# Side-chain replacements in a minibinder against a MazG-related protein

An isoleucine on a helix near the C-terminus of the target, a MazG-related protein from Pseudomonadota, stood out in the starting complex: a 63-residue minibinder both packed against it and hydrogen-bonded to its backbone. All structures and binding outcomes described here were computed, and none was measured experimentally.

Target sequence: MHRKALEWIVNLLESKQIPFQVCGGLAAIGYGSKRPLNDIDLFVPGERFQEVATAVKERISKPAGHYCEEGWDLEYLQCKYEGCKVEIGNADNTKILNSTHGRWETLRIDFSDTQHKTIFGLEIPLMSQANLIRYKSVLGRPVDLQDIKAMNAYTALSILP

Starting binder sequence: NLSEEEIEKMVMQEAAEFKVAVLNRDKISDEEFKEIVNRFKKLYEKYPDYVSEGDVELLKKFL

Here is the predicted structure of the unmutated complex.
């Protein structure tokens, strides 16, 4: 169940005072996307990545390492909690493939630009909606475009006078 | 001559730029914002069926 896995990783990271940002489909759901969630995706600061890898080592299903797949070029690990995949990325040196011109771009993860939202009854630090939309538009995969379309224009209106 | 898929992607990318500009309104000049709005407005006029209802509602706030 996604709620239990989310609660587990949030409590773990908070107990160790490790900054993090939820991104991907779960963050998009927090801003109004309604598609089924596959994974829980999040980033941690690079200087804390190995500490995280050690903390979750008993649940790792894909070892910490460098991967280049699905338009992402980054260091990450995958773990599982009761069948739910939790993917934890190293925020340093993350690159995404720009689907428009085929070149790799650096994705900058700014932990000072974090928006907290209640998801599944939990207070979750999300990547800002602007940054989420920006990186999804660069990747441009069908699920990214679906998320951009579904992320609520009414959420954007809450900022306007 | 653009395919439907190419049009959809182009429209979605301009809509994304517009939404980001609204969310970051305080970080860009009035001139820059007006350019982004006008560009998206023209794209909406050309391809209205490719723009989501939510994005139309947002765009109307600035027309």
């Amino acid at each position: 169940m996604h709620r239990k896995a989310l609660e587990w990783i949030v409590n773990l990271l908070e107990s160790k005072q490790i900054p993090f940002q939820v991104c991907g489909g779960l963050a998009a759901i927090g801003y109004g996307s309604k598609r089924p969630l596959n994974d829980i995706d999040l980033f941690v600061p690079g200087e804390r990545f190995q500490e995280v890898a050690t903390a979750v080592k008993e649940r790792i299903s894909k070892p910490a390492g460098h991967y280049c797949e699905e338009g992402w070029d980054l260091e990450y690990l995958q773990c599982k909690y009761e069948g739910c995949k939790v993917e934890i990325g190293n925020a340093d040196n993350t690159k995404i493939l720009n689907s428009t011109h085929g070149r790799w771009e650096t994705l900058r993860i700014d932990f000072s630009d974090t928006q907290h939202k209640t998801i599944f009854g939990l207070e979750i630090p999300l990547m800002s909606q602007a940054n989420l939309i920006r990186y999804k538009s660069v990747l441009g995969r069908p699920v990214d475009l679906q998320d951009i379309k579904a992320m609520n224009a009414y959420t954007a209106l809450s900022i306007l006078p | 001559n653009l395919s439907e898929e190419e049009i959809e992607k182009m429209v979605m990318q301009e809509a994304a730029e517009f939404k980001v500009a609204v969310l970051n309104r305080d970080k860009i000049s009035d001139e820059e914002f007006k350019e982004i709005v006008n560009r998206f407005k023209k794209l909406y006029e050309k391809y209205p069926d490719y723009v989501s209802e939510g994005d139309v509602e947002l765009l109307k706030k600035f027309l």

That isoleucine was Ile148. The binder's first helix lay across it, reaching from the target loop at Ser99 to the helix bearing Gln129 and Ala130, while its third helix met target Leu157. Every replacement below was made in the binder, on the best design so far.

## Trial 1. L58Y

Binder Leu58, in the third helix, rested against target Leu157. What L58Y did to predicted binding was strengthen it, and the replacement was kept. The tyrosine packed against target Tyr154, as binder Phe18, Lys19 and Val22 now did too. This largely aromatic cluster probably outweighed the loss of the Leu157 contacts.

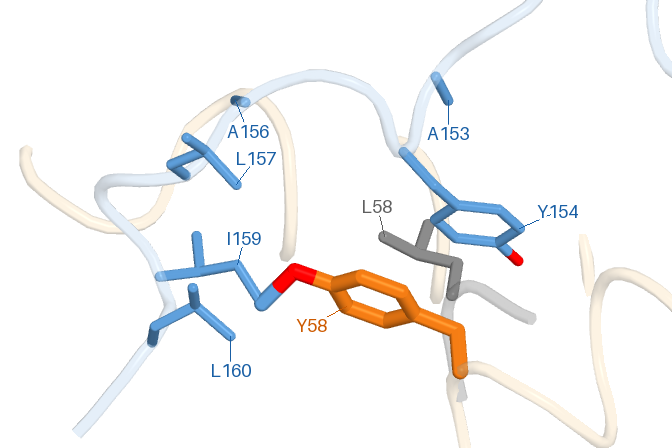
L58Y near target Tyr154 and Leu157, with the old side chain in gray, the new one in orange and target residues in blue. Only one of the repeated predictions is pictured each time, with dashes for its possible hydrogen bonds; a bond that most other predictions lack is treated as absent in the text.

## Trial 2. N24E

Binder Asn24, in the first helix, only grazed target Ala130. What N24E produced was much tighter predicted binding, and it was carried forward. The glutamate packed against Ala130 and formed a salt bridge with target Arg134, a charge pairing unavailable to asparagine and a likely source of the gain. Binder Lys19 also acquired further hydrogen bonds to the target backbone.

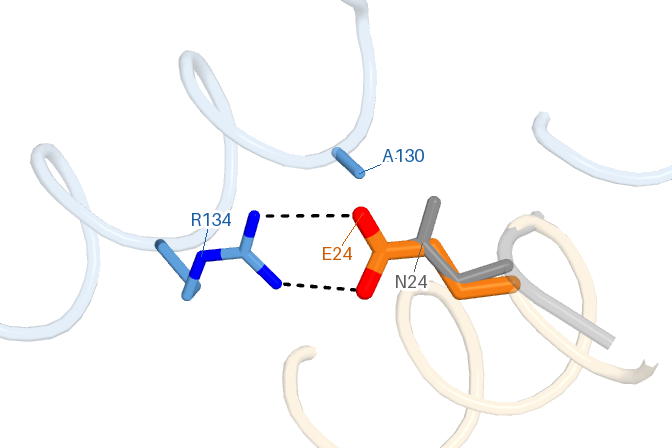
N24E beside target Ala130 and Arg134.

## Trial 3. K19Y/E24N/G54A/Y58L

This trial reversed both earlier replacements and altered binder Lys19 and Gly54. Lys19 had packed against target Ile133, Ala153 and Tyr154 and hydrogen-bonded to the backbone of Ile148, Lys149 and Met151, whereas Gly54 had scarcely reached Tyr154. When the set was introduced, what we saw was tighter predicted binding. The best design so far thus became the starting sequence with K19Y/G54A.

The binder shifted on the target. Tyr19 lay against target Asn152, Thr155 and Ala156, Leu58 met target Ile159, and Glu57 and Lys61 met target Leu160. Ala54 made only light contact. The aromatic ring may have favored the new arrangement, and alanine may have steadied the third helix, but neither effect was isolated.

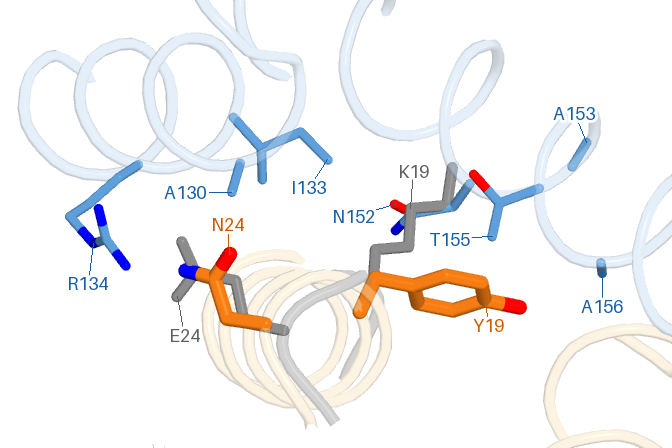
K19Y and E24N with target Ala130, Arg134, Asn152, Thr155 and Ala156.

## Trial 4. K9N/L23Y/A54W/E57F

Binder Lys9 hydrogen-bonded to target Ser99 and lay along Gly140 and Leu145. Leu23 packed against target Gln129 and Ala130, while Ala54 brushed target Leu160 and Glu57 rested on it. What these replacements did to predicted binding was weaken it greatly, and they were dropped. The binder could not be placed reliably, so crowding by three new aromatic rings remained a conjecture.

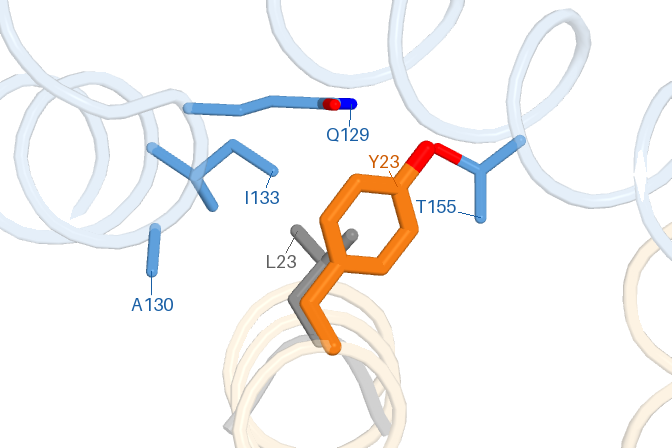
L23Y, overlaid on the earlier pose, near target Gln129, Ala130 and Thr155.

## Trial 5. E57L

Binder Glu57 leaned on target Leu160. What E57L produced was essentially unaltered predicted binding, so glutamate stayed. Leucine held the same contact, while binder Lys61 lost its own with Leu160. A more hydrophobic side chain apparently offered no net benefit here.

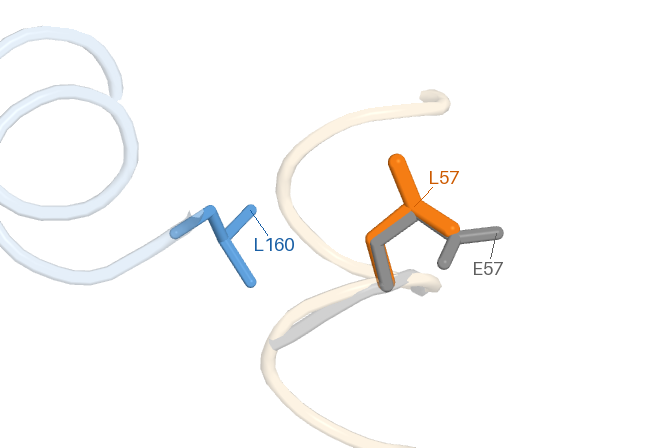
E57L beside target Leu160.

## Trial 6. A16L

Binder Ala16, midway along the first helix, sat against target Ile148. With A16L introduced, what we saw was far looser predicted binding, and alanine was retained. No dependable model of the complex emerged. The helices probably approached closely enough here to admit a methyl group but not a leucine.

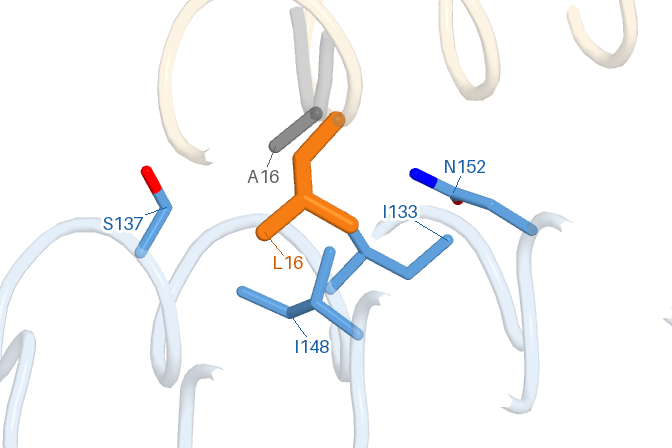
A16L, superimposed on the earlier pose, among target Ile133, Ser137, Ile148 and Asn152.

## Trial 7. L58Y

Binder Leu58 now packed against target Ile159. What L58Y did to modelled binding this time was weaken it, and it was not kept. The tyrosine met target Thr155 and Ala156 instead of Tyr154, its partner in trial 1, and binder Lys9 and Gln13 lost some of their contacts. The value of this ring therefore seemed to depend on how the binder sat.

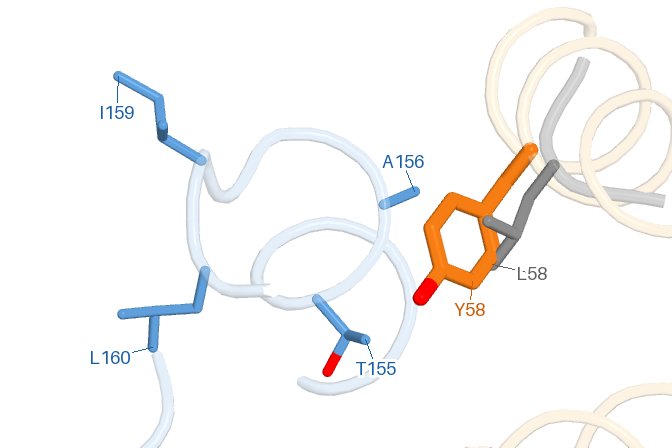
L58Y with target Thr155, Ala156 and Ile159.

## Trial 8. V20E

Binder Val20 covered target Ala130 and Ile133. What V20E produced was much weaker predicted binding, and it was discarded. The glutamate lost Ile133 and reached target Arg134 without forming a salt bridge. Placing an uncompensated charge on a nonpolar patch was the likely cost.

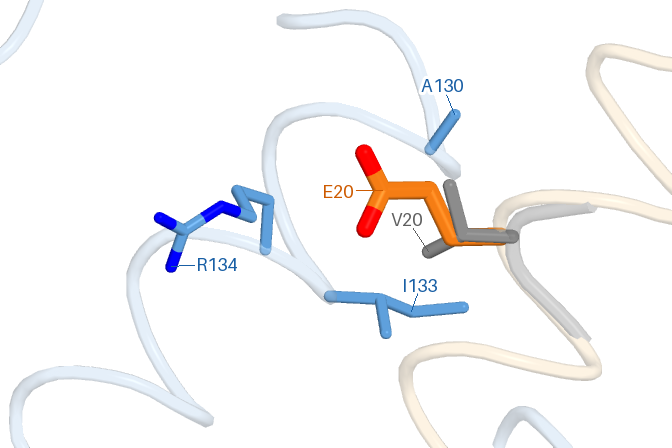
V20E facing target Ala130, Ile133 and Arg134.

## Trial 9. V20I/V51I/S52V/E57K

Binder Val20 touched target Ala130 and Ile133, and Glu57 touched target Leu160, while the binder's loop residues Val51 and Ser52 had no stable partner. When all four were replaced, what we saw was steady predicted binding, and the best design so far stood. Ile20 kept valine's contacts and added target Arg134, Lys57 still met Leu160, and the loop remained unengaged. Position 20 appeared to tolerate slightly more bulk if it stayed nonpolar.

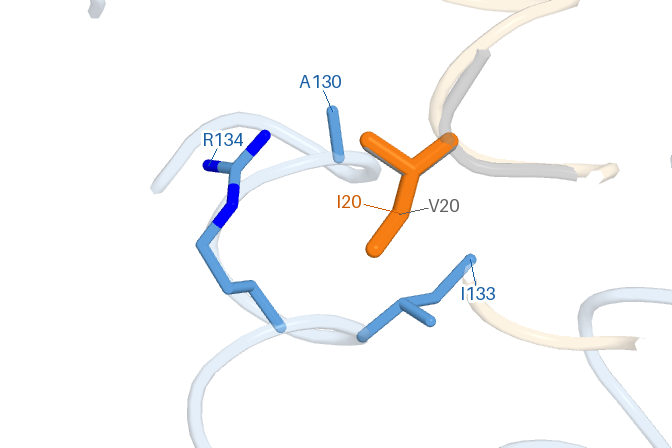
V20I facing target Ala130, Ile133 and Arg134.

## Trial 10. L23H

Binder Leu23 lay against target Gln129 and Ala130. What L23H did to predicted binding was weaken it sharply, so leucine remained. Histidine hydrogen-bonded to target Gln129 and Thr155, and binder Lys27 gained a salt bridge to target Asp113. However, Ala16 left target Ile148 and Lys9 lost its packing, suggesting that the new polar contacts came at the expense of the fit along the helix.

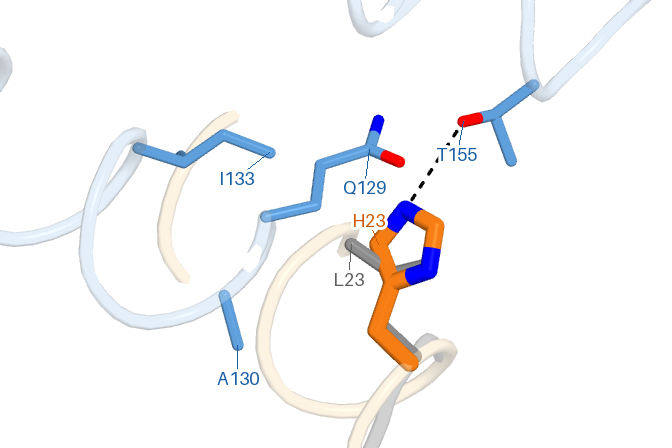
L23H among target Gln129, Ala130 and Thr155.

## Trial 11. K9Y/M12L/Q13E/A16I

Binder Met12 packed against target Leu145, Ile148 and Lys149, and Gln13 hydrogen-bonded to target Thr100 and the backbone of Ser137. On either side, Lys9 bonded to target Ser99 and Ala16 met Ile148. What replacing them produced was far weaker predicted binding, and none of the changes was kept. The binder's position became uncertain. Bulk at position 16 may have sufficed, as in trial 6, although the other replacements could have contributed.

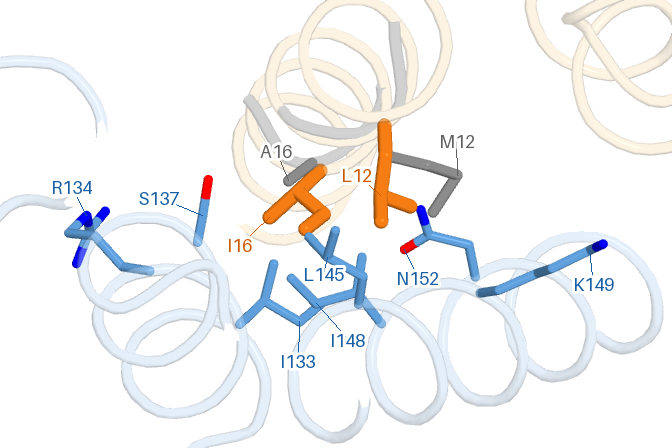
M12L and A16I, overlaid on the earlier pose, near target Ile133, Leu145, Ile148 and Lys149.

## Trial 12. Q13K/Y19F/V51F/E57K

Binder Gln13 linked target Thr100 and Ser137, Tyr19 spanned target Asn152, Thr155 and Ala156, Glu57 met target Leu160, and Val51 had no lasting contact. With this set introduced, what we saw was much looser predicted binding, and it was set aside. Lys13 bonded to target Ser99 and Thr100 but not Ser137, binder Lys9 lost its contacts, and Phe19 lacked Ala156. The neighboring lysines may have competed for the target loop, but their effect could not be separated from that of Phe19.

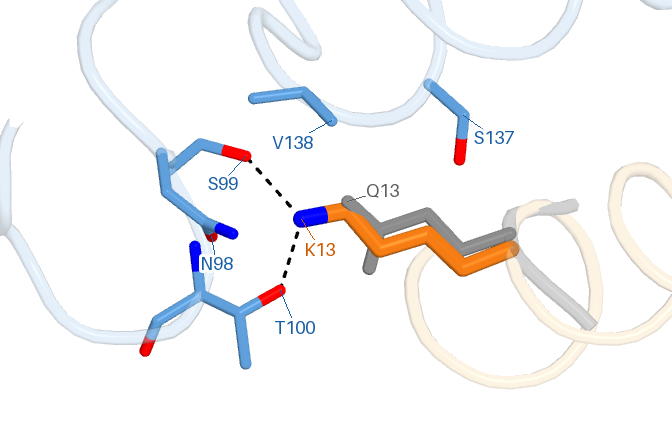
Q13K near target Ser99, Thr100 and Ser137.

## Trial 13. K9R/Q13I/Y19L/E57A

Binder Lys9 and Gln13 bonded to the target loop at Ser99 and Thr100, Tyr19 lay on the target helix around Thr155, and Glu57 met target Leu160. What these replacements did to computed binding was weaken it, and they were not adopted. Arg9 bonded to Ser99 and the target backbone at Ser137, and Leu19 kept tyrosine's partners. Ile13, however, could not reproduce glutamine's hydrogen bonds, and Ala16 moved from target Ile148 to Ile133. Either change might have contributed to the decline.

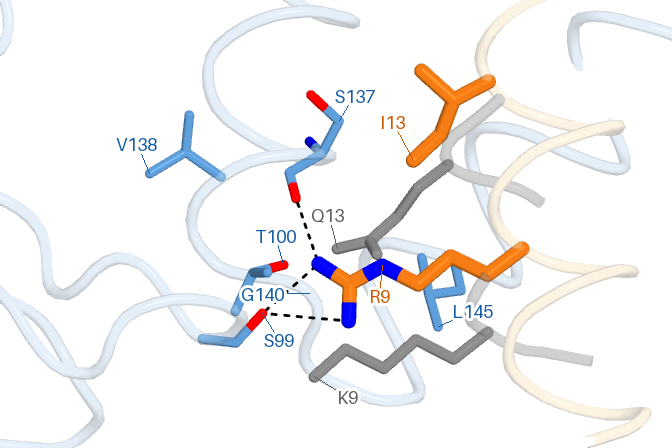
K9R and Q13I with target Ser99, Thr100 and Ser137.

## Trial 14. A15R

Binder Ala15 made only glancing contact with target Asn152. What A15R produced was much weaker predicted binding, so alanine stayed. No trustworthy pose was available to explain this. The long, charged side chain may have lacked room beside the target helix.

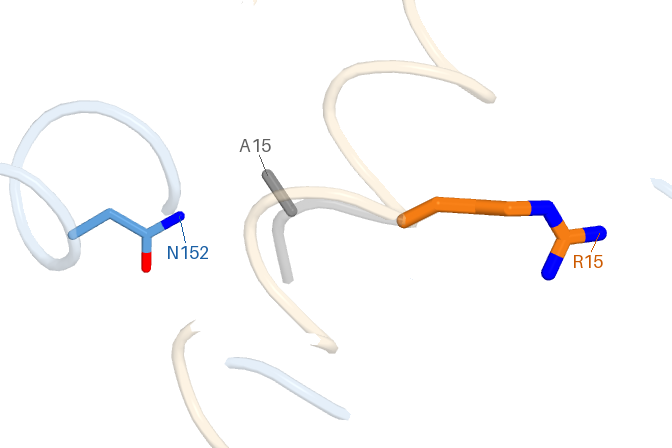
A15R, superimposed on the earlier pose, beside target Asn152.

## Trial 15. L23Y

Binder Leu23, which packed against target Gln129 and Ala130, was changed to tyrosine alone. What we saw was far looser predicted binding, and the replacement was rejected. The complex had no well-defined arrangement. Together with L23H, this suggested a site suited to an aliphatic side chain rather than a rigid ring, and L23Y could have accounted for trial 4 by itself.

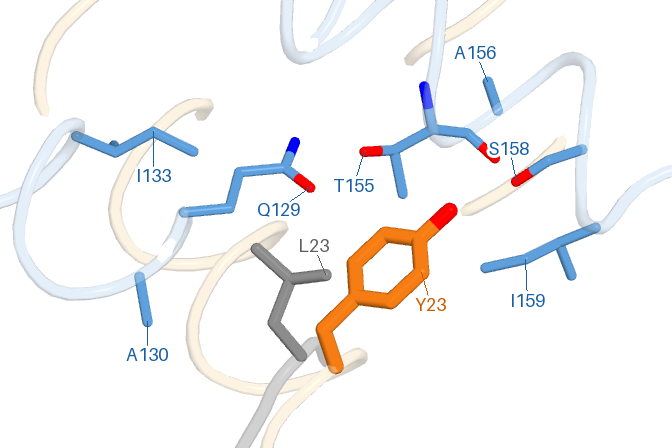
L23Y, overlaid on the earlier pose, among target Gln129, Ala130, Thr155 and Ile159.

## Trial 16. K9L/M12N/A15L/E57V

Binder Lys9 bonded to target Ser99, Met12 covered target Leu145, Ile148 and Lys149, Ala15 skimmed target Asn152, and Glu57 met target Leu160. What the set did to predicted binding was weaken it greatly, leaving the best design so far in place. Leu9, Asn12 and Leu15 hardly reached the target, and Ala16 lost Ile148, though Val57 kept Leu160. A new salt bridge from binder Glu8 to Lys149 apparently could not offset the lost nonpolar packing.

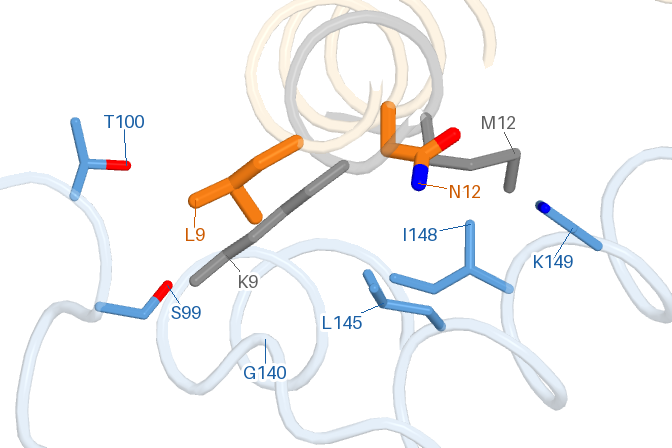
M12N and K9L near target Ser99, Leu145, Ile148 and Lys149.

## Trial 17. Y19F

Binder Tyr19 rested on target Asn152, Thr155 and Ala156. What Y19F produced was far weaker predicted binding, and tyrosine was retained. Without the hydroxyl, the ring kept Asn152 and Thr155 but lost Ala156. No hydrogen bond had been seen from that hydroxyl, so the contacts only partly explained so large an effect. Reaching Ala156 may have mattered, since Leu19 did so in trial 13, where the decline was smaller.

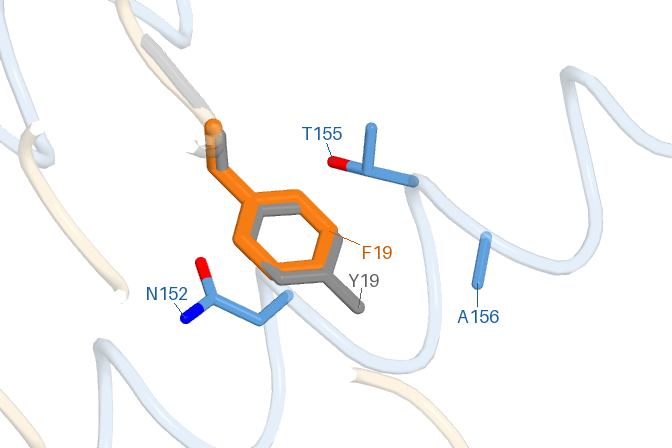
Y19F against target Asn152, Thr155 and Ala156.

## Trial 18. E4D

Binder Glu4, early in the first helix, had no persistent contact with the target. With E4D introduced, what we saw was about the same predicted binding, and glutamate stayed. Aspartate was likewise unengaged, as might be expected of a shorter side chain of equal charge away from the interface.

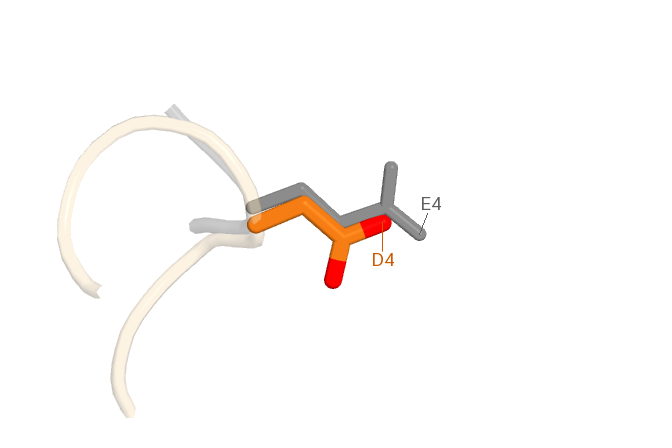
E4D, with no target residue near enough to be drawn.

## Trial 19. V22I

Binder Val22 lightly touched target Ile159. What V22I did to predicted binding was leave it much as it was, so valine remained. Isoleucine touched Ile159 just as lightly, although binder Leu58 gained target Ala156. The extra carbon probably buried little additional surface.

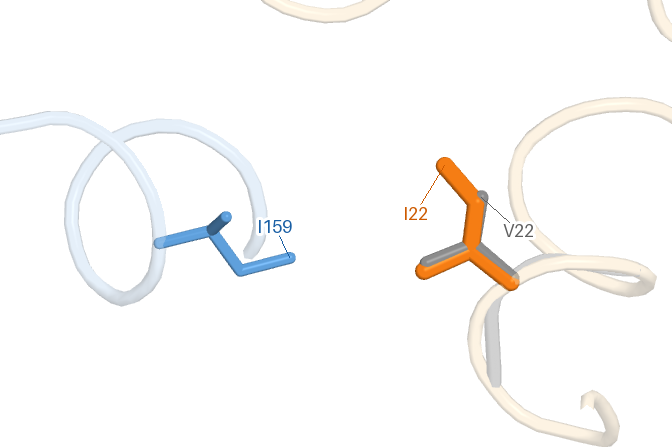
V22I beside target Ile159.

## The final design and the preferences of the target

The best design overall came from trial 3. It differed from the start only by K19Y/G54A, had a confidently modelled interface and was predicted to bind far more tightly.

Final binder sequence: NLSEEEIEKMVMQEAAEFYVAVLNRDKISDEEFKEIVNRFKKLYEKYPDYVSEADVELLKKFL

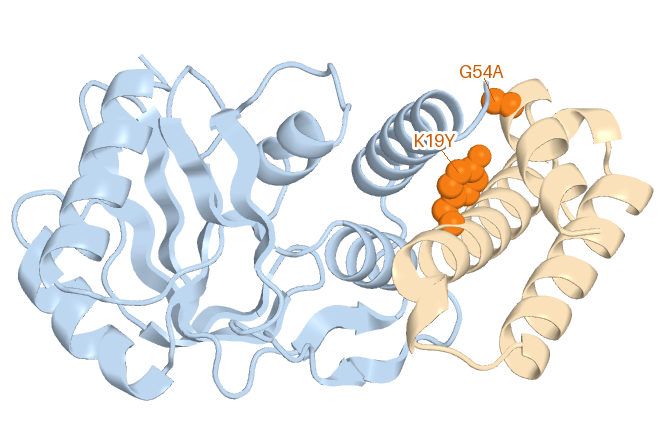
The whole final complex, with the target in pale blue, the binder in pale orange and the side chains that differ from the start as orange spheres.

The predictions favored an interface carried by the binder's first helix. Its core comprised Met12 over target Leu145 and Ile148, a small Ala16 against Ile148, valine or isoleucine at position 20 over target Ala130 and Ile133, and an aliphatic Leu23 beside target Gln129. Tyrosine was preferred at position 19, where it spanned target Asn152 to Ala156. Lys9 and Gln13 supplied hydrogen bonds to target Ser99 and Thr100, although these two positions and Met12 were never varied alone.

In the final pose, the third helix favored leucine over tyrosine at position 58, against target Ile159, while binder positions 4, 22 and 57 tolerated the single replacements tried. Glutamate at position 24, paired with target Arg134, helped greatly in the earlier pose but was not tested alongside Tyr19. The predictions argued against bulky side chains at binder positions 15 and 16, a negative charge at 20, rings at 23 and phenylalanine at 19, and against gaining polar contacts at the cost of close packing on target Ile148.